Student: The target is a DUF6214 family protein from an unclassified Streptomyces.

Target sequence, possibly a single domain: PGTGAHRERPDRPRGPQEHGLVAGAYRAAQERGTDPVLAVMDETGYSRRGALRLIGRTRDAGLLPARHVRR

Starting minibinder: SVLFRRARRALEGGLESFYEFVRREFRLSDRRFRDLREIVEDFVEEPRVYSWLEDFFTYTLKMSEEDAEDTVEALGEWLRRRRAQ

This is the structural model for those sequences.
């Protein structure tokens, strides 16, 4: 019986605003050389798997660049 | 890189061989080993979520970005070959 306890609310945005917050946390951690997945977990309260999913959706929304690099 | 070539060779032995390689190479705790299995299973069920796996390899397991991307591409190739059979 989960209670939705993975989220602290009510002032956490959803949808496009959530993707902006995720992108910001991710990029800031990259720039500092720290773990951006942990940064998103801290920002959102999600588990590691949840944070990875959310980061992926943030990329799909166009707010983070694609990871792959052509060689 | 040497890491990628070893990961690719382990994958030729199937996913369990690949999981064992990663567990040993990165000295994964039981928790991280479960995380690995769960994230790879997500990818196997929906390969378009490859960036989740790339981020896990890069930031949680500390692979180089190049090795992480190459390893996920190898997993995708492996999965496609299984489906073609």
């Amino acid at each position: 019986p989960g209670t939705g306890a993975h989220r602290e609310r009510p002032d956490r945005p959803r949808g496009p605003q959530e993707h902006g917050l995720v992108a910001g946390a991710y990029r800031a951690a990259q720039e500092r050389g720290t773990d951006p997945v942990l940064a998103v977990m801290d920002e959102t309260g999600y588990s590691r798997r949840g944070a990875l999913r959310l980061i992926g959706r943030t990329r799909d929304a166009g707010l983070l660049p694609a990871r792959h690099v052509r060689r | 890189s040497v890491l990628f070539r070893r990961a690719r060779r382990a994958l030729e032995g199937g996913l369990e061989s690949f999981y064992e390689f990663v567990r040993r190479e990165f000295r994964l705790s039981d928790r991280r080993f479960r995380d690995l299995r769960e994230i790879v299973e997500d990818f196997v069920e929906e390969p378009r979520v490859y960036s989740w796996l790339e981020d896990f390899f890069t930031y949680t397991l500390k692979m180089s970005e190049e090795d992480a991307e190459d390893t996920v591409e190898a997993l995708g190739e492996w999965l496609r070959r299984r489906r073609a059979q």

Tutor: Every structure and binding outcome here comes from a computed prediction rather than a measurement.

Student: The first candidate is p.Phe56Ile/p.Glu69Lys/p.Asp70Ser. The binder's Phe56 rests against target Arg48 and Leu52, its Glu69 pairs with target Arg67 and touches His68, and its Asp70 has no steady partner. What happens?

Tutor: The trio is predicted to diminish binding greatly, leaving no reliable model of the complex. Losing the aromatic ring or reversing a charge beside target Arg67 could be responsible, but these effects cannot be separated here.

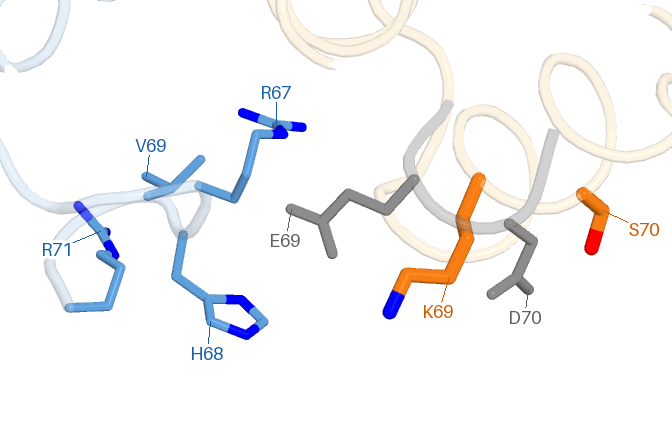
Binder substitutions p.Glu69Lys/p.Asp70Ser, with old side chains in gray, new ones in orange, and target Arg67, His68, Val69 and Arg71 in blue. Dashes in these pictures mark polar contacts in a single prediction; the text follows the consensus of the predictions, so the two can differ.

Student: What about p.Glu54Lys? Glu54, in the binder's fourth helix, forms a salt bridge with target Arg67.

Tutor: It is predicted to diminish binding. The lysine hydrogen-bonds to the backbone of target His68 but puts a positive charge beside Arg67. Binder Glu65 picks up a salt bridge to that arginine, while contacts elsewhere with target Val37 and His68 are lost. Repulsion probably outweighs the gains.

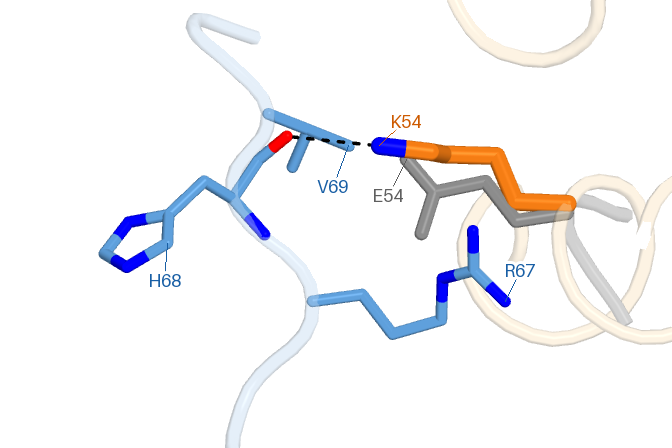
Binder p.Glu54Lys with target Arg67, His68 and Val69.

Student: In that helix, Ser51 touches target Arg59, Trp52 lies against target Leu52 and Arg53, and Thr58 hydrogen-bonds to target Arg67. How does p.Ser51Gln/p.Trp52Phe/p.Thr58Tyr fare?

Tutor: This candidate is predicted to diminish binding sharply, and its placement on the target becomes uncertain. The larger glutamine and tyrosine might crowd the interface, though no single substitution can be blamed.

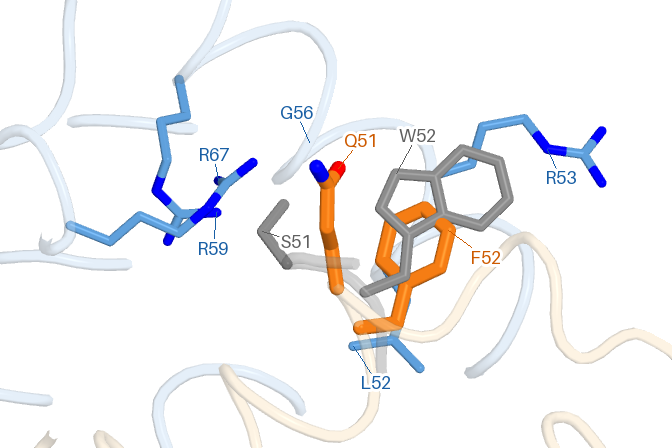
Binder p.Ser51Gln/p.Trp52Phe with target Leu52, Arg53 and Arg59.

Student: And p.Phe56Lys, replacing the binder ring that meets target Arg48 and Leu52?

Tutor: That alone is predicted to diminish binding greatly, with no dependable bound arrangement. Phenylalanine can cover both a leucine and the hydrocarbon stem of an arginine. Lysine likely gives up that packing while bringing like charges together.

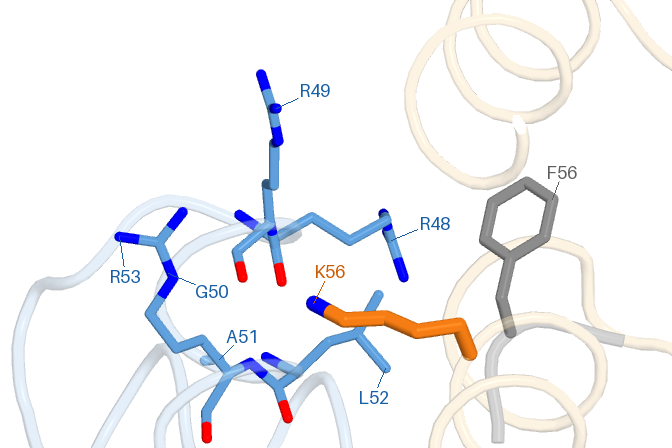
Binder p.Phe56Lys, overlaid on the earlier design's pose, with target Arg48, Arg49, Leu52 and Arg53.

Student: Asp42, in the binder's third helix, makes a salt bridge with target Arg49. What does p.Asp42Leu do?

Tutor: It is predicted to diminish binding by a large margin, and the new contacts cannot be read reliably. Leucine is branched much like aspartate but uncharged, which suggests that the negative charge matters here.

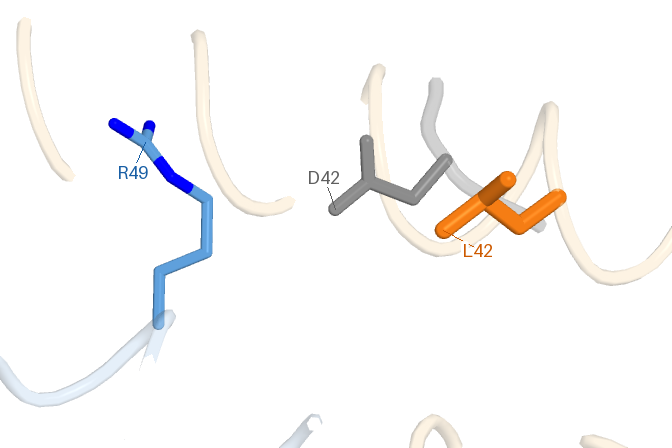
Binder p.Asp42Leu with target Arg49.

Student: Then comes p.Glu66Val, in the binder's fifth helix, where the glutamate has no steady contact with the target.

Tutor: The substitution is predicted to diminish binding. Valine has no steady partner either, so the contacts do not explain this. Its poorer helix-forming tendency, or the loss of negative charge near an arginine-rich target, might contribute.

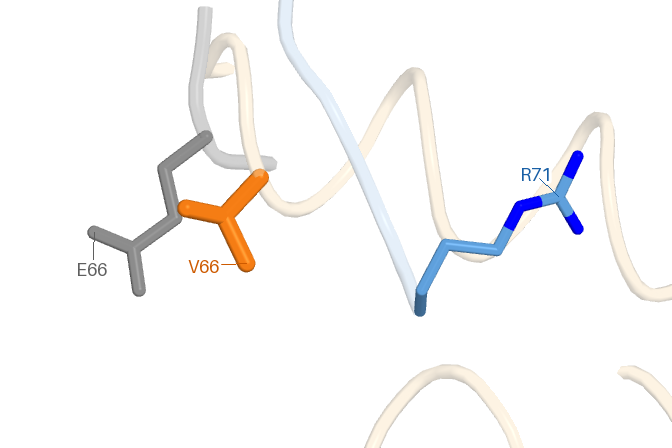
Binder p.Glu66Val with target Arg71.

Student: How about p.Trp52Asp/p.Phe56Met/p.Glu69Val? The binder's two aromatic residues share target Leu52, and its glutamate engages target Arg67 and His68.

Tutor: Together they are predicted to diminish binding severely, and no trustworthy complex emerges. Two rings and a salt bridge go at once. The result fits a need for binder Phe56 without isolating it.

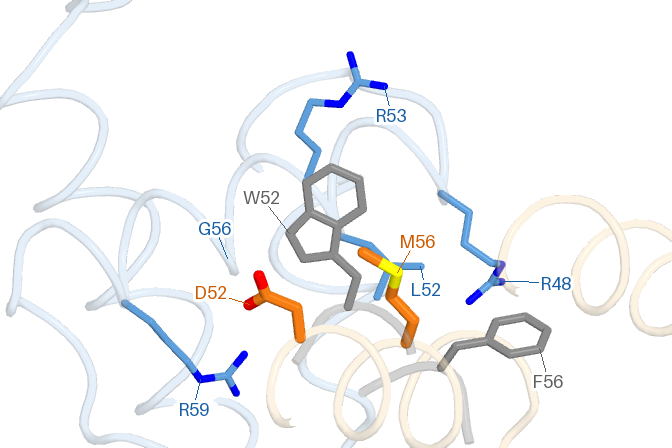
Binder p.Trp52Asp/p.Phe56Met, overlaid on the earlier design's pose, with target Arg48, Leu52 and Arg53.

Student: Binder Asp35 only grazes target Arg48, while binder Tyr59 hydrogen-bonds to target Gln30 and sits against Pro36 and Val37. What follows from p.Asp35Phe/p.Tyr59Phe?

Tutor: The pair is predicted to diminish binding greatly, leaving the binder's position unresolved. It removes a hydrogen-bonding hydroxyl and trades an acid near an arginine for a bulky ring. Either could be costly.

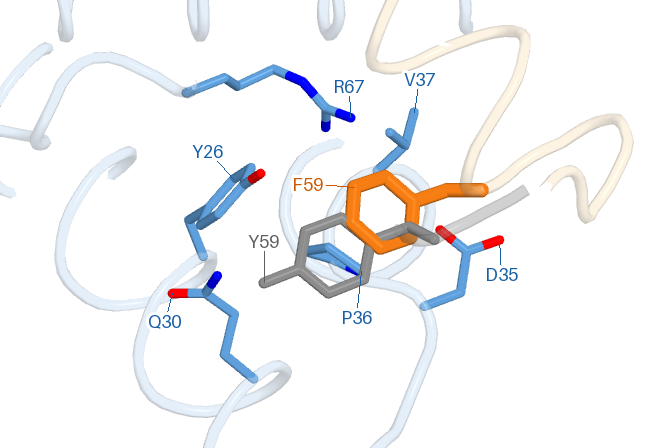
Binder p.Tyr59Phe with target Gln30, Pro36 and Val37.

Student: What if binder Asp42, the salt-bridge partner of target Arg49, changes through p.Asp42Lys?

Tutor: The reversal is predicted to diminish binding steeply, again without a reliable complex. Since neutral leucine also fares badly, losing the acid seems explanation enough, although lysine may add repulsion.

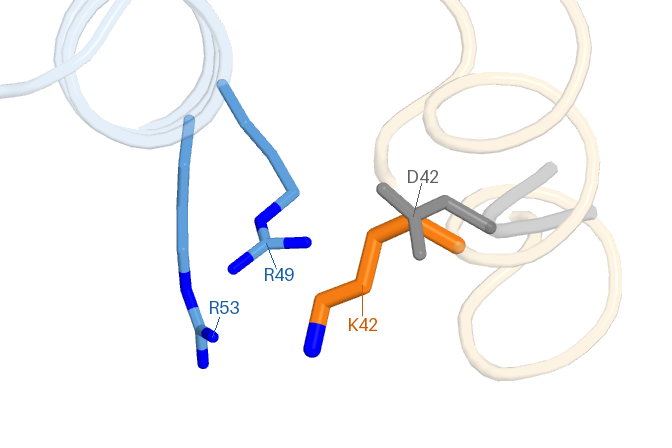
Binder p.Asp42Lys with target Arg49 and Arg53.

Student: The start is still the best design so far. What about p.Trp52Ser/p.Glu69Arg, replacing the tryptophan against target Leu52 and Arg53 and the glutamate beside target Arg67 and His68?

Tutor: This pair is predicted to boost binding, and both substitutions carry forward. Binder Ser52 touches target Leu52 and hydrogen-bonds to its backbone, while binder Arg69 lies against target His68 and hydrogen-bonds to it. These bonds may repay the lost ring and salt bridge, though neither substitution earns the credit alone. Binder Tyr59 loses its hydrogen bond to target Gln30, so that bond appears dispensable.

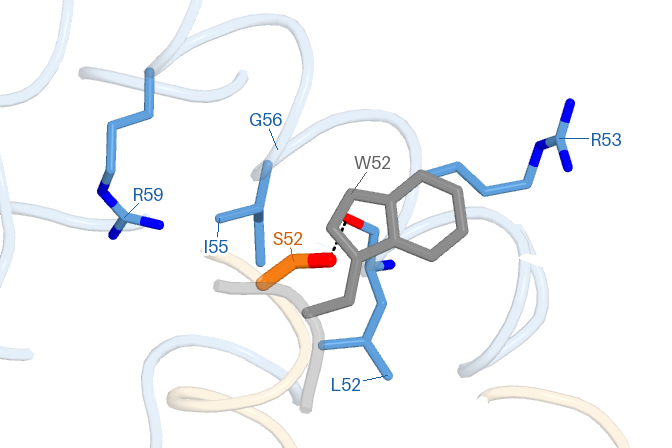
Binder p.Trp52Ser with target Leu52, Arg53, Ile55 and Gly56.

Student: Binder Thr60 touches target Arg48 and hydrogen-bonds to it. How does p.Thr60Ser compare with the new best design so far?

Tutor: It is predicted to diminish binding. Serine keeps both interactions, and the binder's own Arg48 gains a salt bridge to target Asp60, so the contacts offer no clear explanation. Threonine's extra methyl group may help hold its hydroxyl in place.

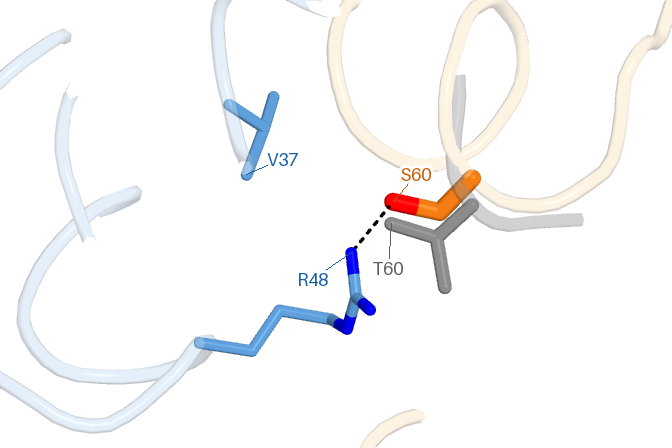
Binder p.Thr60Ser with target Val37 and Arg48.

Student: And p.Arg32Tyr/p.Arg69Pro? Binder Arg32 sits near the like charge of target Arg48, and binder Arg69 bonds to target His68.

Tutor: The combination is predicted to diminish binding. The tyrosine just brushes target Arg48, which gains a salt bridge from binder Asp35, but the proline has no lasting target contact. Proline also lacks the backbone hydrogen that helices use for bonding, so costs in the fifth helix may outweigh any relief from repulsion.

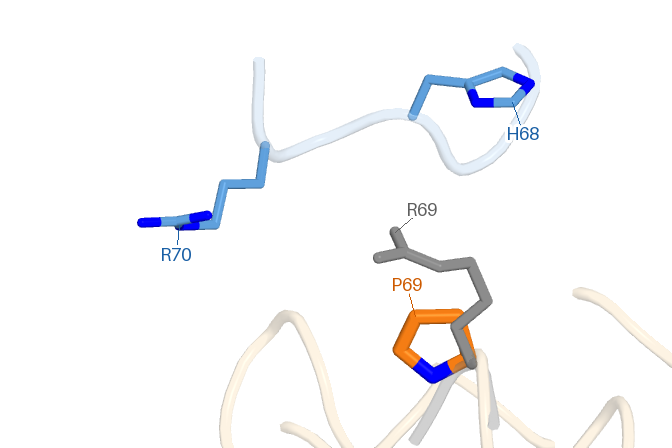
Binder p.Arg69Pro with target His68 and Arg70.

Student: Next is p.Ile39Asp/p.Arg48Leu/p.Asp55Thr. Binder Ile39 meets target Leu52, and binder Arg48 skims target Asp60. Binder Asp55 hydrogen-bonds to target Tyr26 and forms salt bridges with Arg59 and Arg67.

Tutor: These substitutions are predicted to diminish binding greatly, and the binder cannot be placed with confidence. Threonine cannot reproduce aspartate's charge pairing, and an acid is a poor neighbour for leucine. Both are plausible causes, but neither is tested alone.

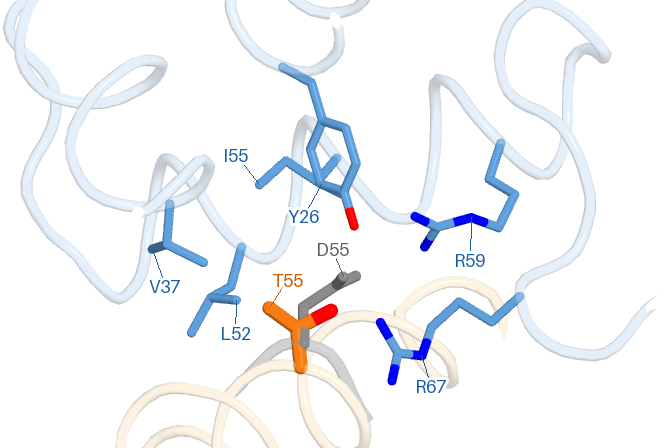
Binder p.Asp55Thr, overlaid on the earlier design's pose, with target Tyr26, Arg59 and Arg67.

Student: What about p.Arg32Met/p.Ser51Asp/p.Thr58Val? Binder Arg32 is still near target Arg48, the serine now lightly touches target Gly56 and Arg59, and the threonine hydrogen-bonds to target Arg67.

Tutor: The set is predicted to boost binding, and all three enter the best design so far. Binder Asp51 rests against target Arg59, while the methionine and valine only graze target Arg48 and Arg67, respectively. Removing a positive charge and adding a negative one probably suits this basic surface enough to offset the lost hydrogen bond, though the individual contributions are unknown.

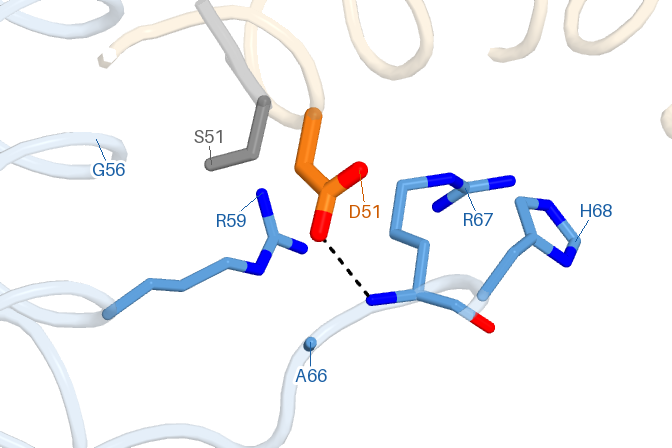
Binder p.Ser51Asp with target Gly56, Arg59 and Arg67.

Student: Val49, in the binder's fourth helix, lies against target Gly56. What does p.Val49Leu do?

Tutor: It is predicted to boost binding and is kept. The longer leucine reaches target Arg53, binder Phe43 gains contact with target Leu52 and Arg53, and binder Asp35 forms a salt bridge with target Arg48. Binder Glu38 and Ser52 lose touch with target Arg49 and Ile55, respectively. The extra reach may let both binder helices settle more snugly.

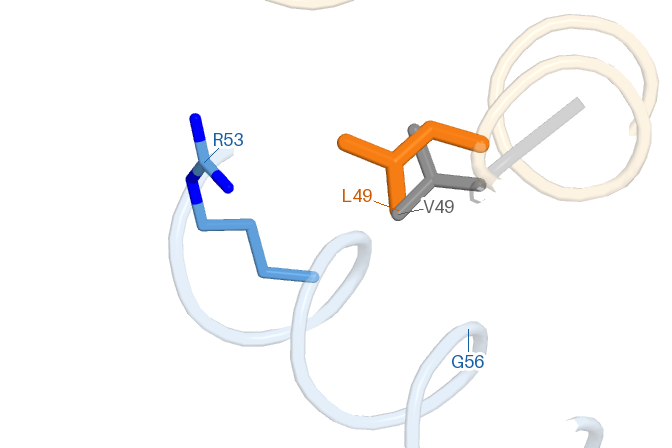
Binder p.Val49Leu with target Arg53 and Gly56.

Student: And p.Tyr50Met, where the binder's tyrosine makes only glancing contact with target Arg70?

Tutor: It is predicted to leave binding about the same, so tyrosine stays. Methionine finds no steady partner, suggesting a peripheral position. Binder Phe43 also loses its contacts with target Leu52 and Arg53, which cautions against crediting them for the previous gain.

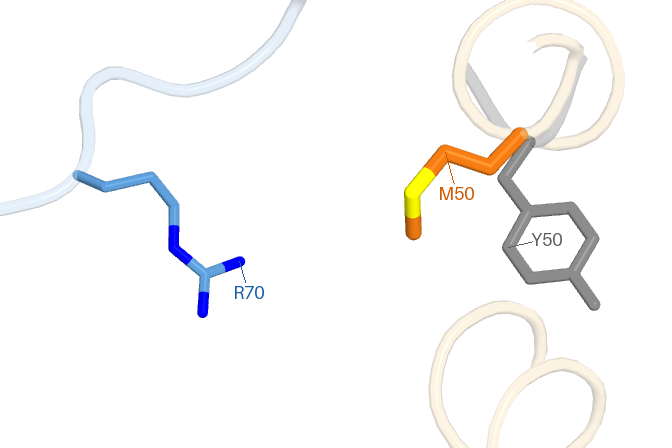
Binder p.Tyr50Met with target Arg70.

Student: Which design is best overall?

Tutor: The one carrying p.Arg32Met/p.Val49Leu/p.Ser51Asp/p.Trp52Ser/p.Thr58Val/p.Glu69Arg. Together these are predicted to boost binding greatly over the start, with a confidently modelled interface.

Final sequence: SVLFRRARRALEGGLESFYEFVRREFRLSDRMFRDLREIVEDFVEEPRLYDSLEDFFVYTLKMSEEDARDTVEALGEWLRRRRAQ

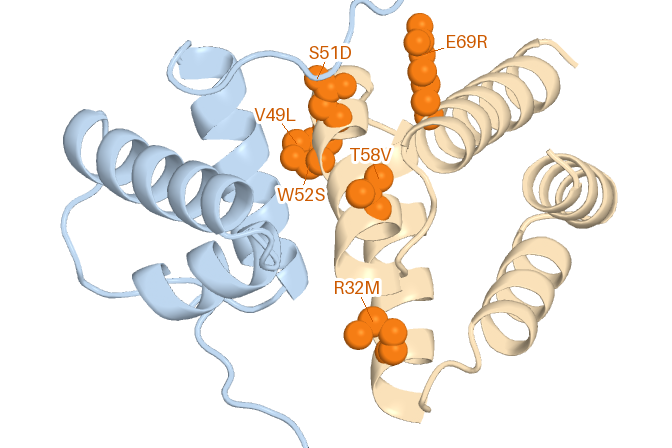
The whole final complex, with the target in pale blue, the binder in pale orange, and side chains that differ from the start as orange spheres.

Student: So what does this target want from a binder?

Tutor: The predictions favor acids facing its arginines, around a hydrophobic patch on its Leu52. In the final model, binder Asp35 pairs with target Arg48, binder Asp42 with target Arg49 and Arg53, and binder Glu46 with target Arg53. The binder's Asp51, Glu54, Asp55 and Glu65 form a second acidic cluster around target Arg59, Arg67 and Arg70. Binder Ile39, Phe43 and Phe56 cover target Leu52, while binder Tyr59 lies against target Pro36 and Val37.

Single substitutions give the clearest support for acids at binder positions 42 and 54, phenylalanine over lysine at 56, leucine over valine at 49, threonine over serine at 60, and glutamate over valine at 66. The binder's small, hydrogen-bonding Ser52, its Arg69, and its Met32, Asp51 and Val58 are favored only as parts of combinations. The predictions argue against removing the acid at binder position 42, placing lysine at 42, 54 or 56, and, less certainly, disturbing Ile39 or Asp55 or putting proline in the fifth helix.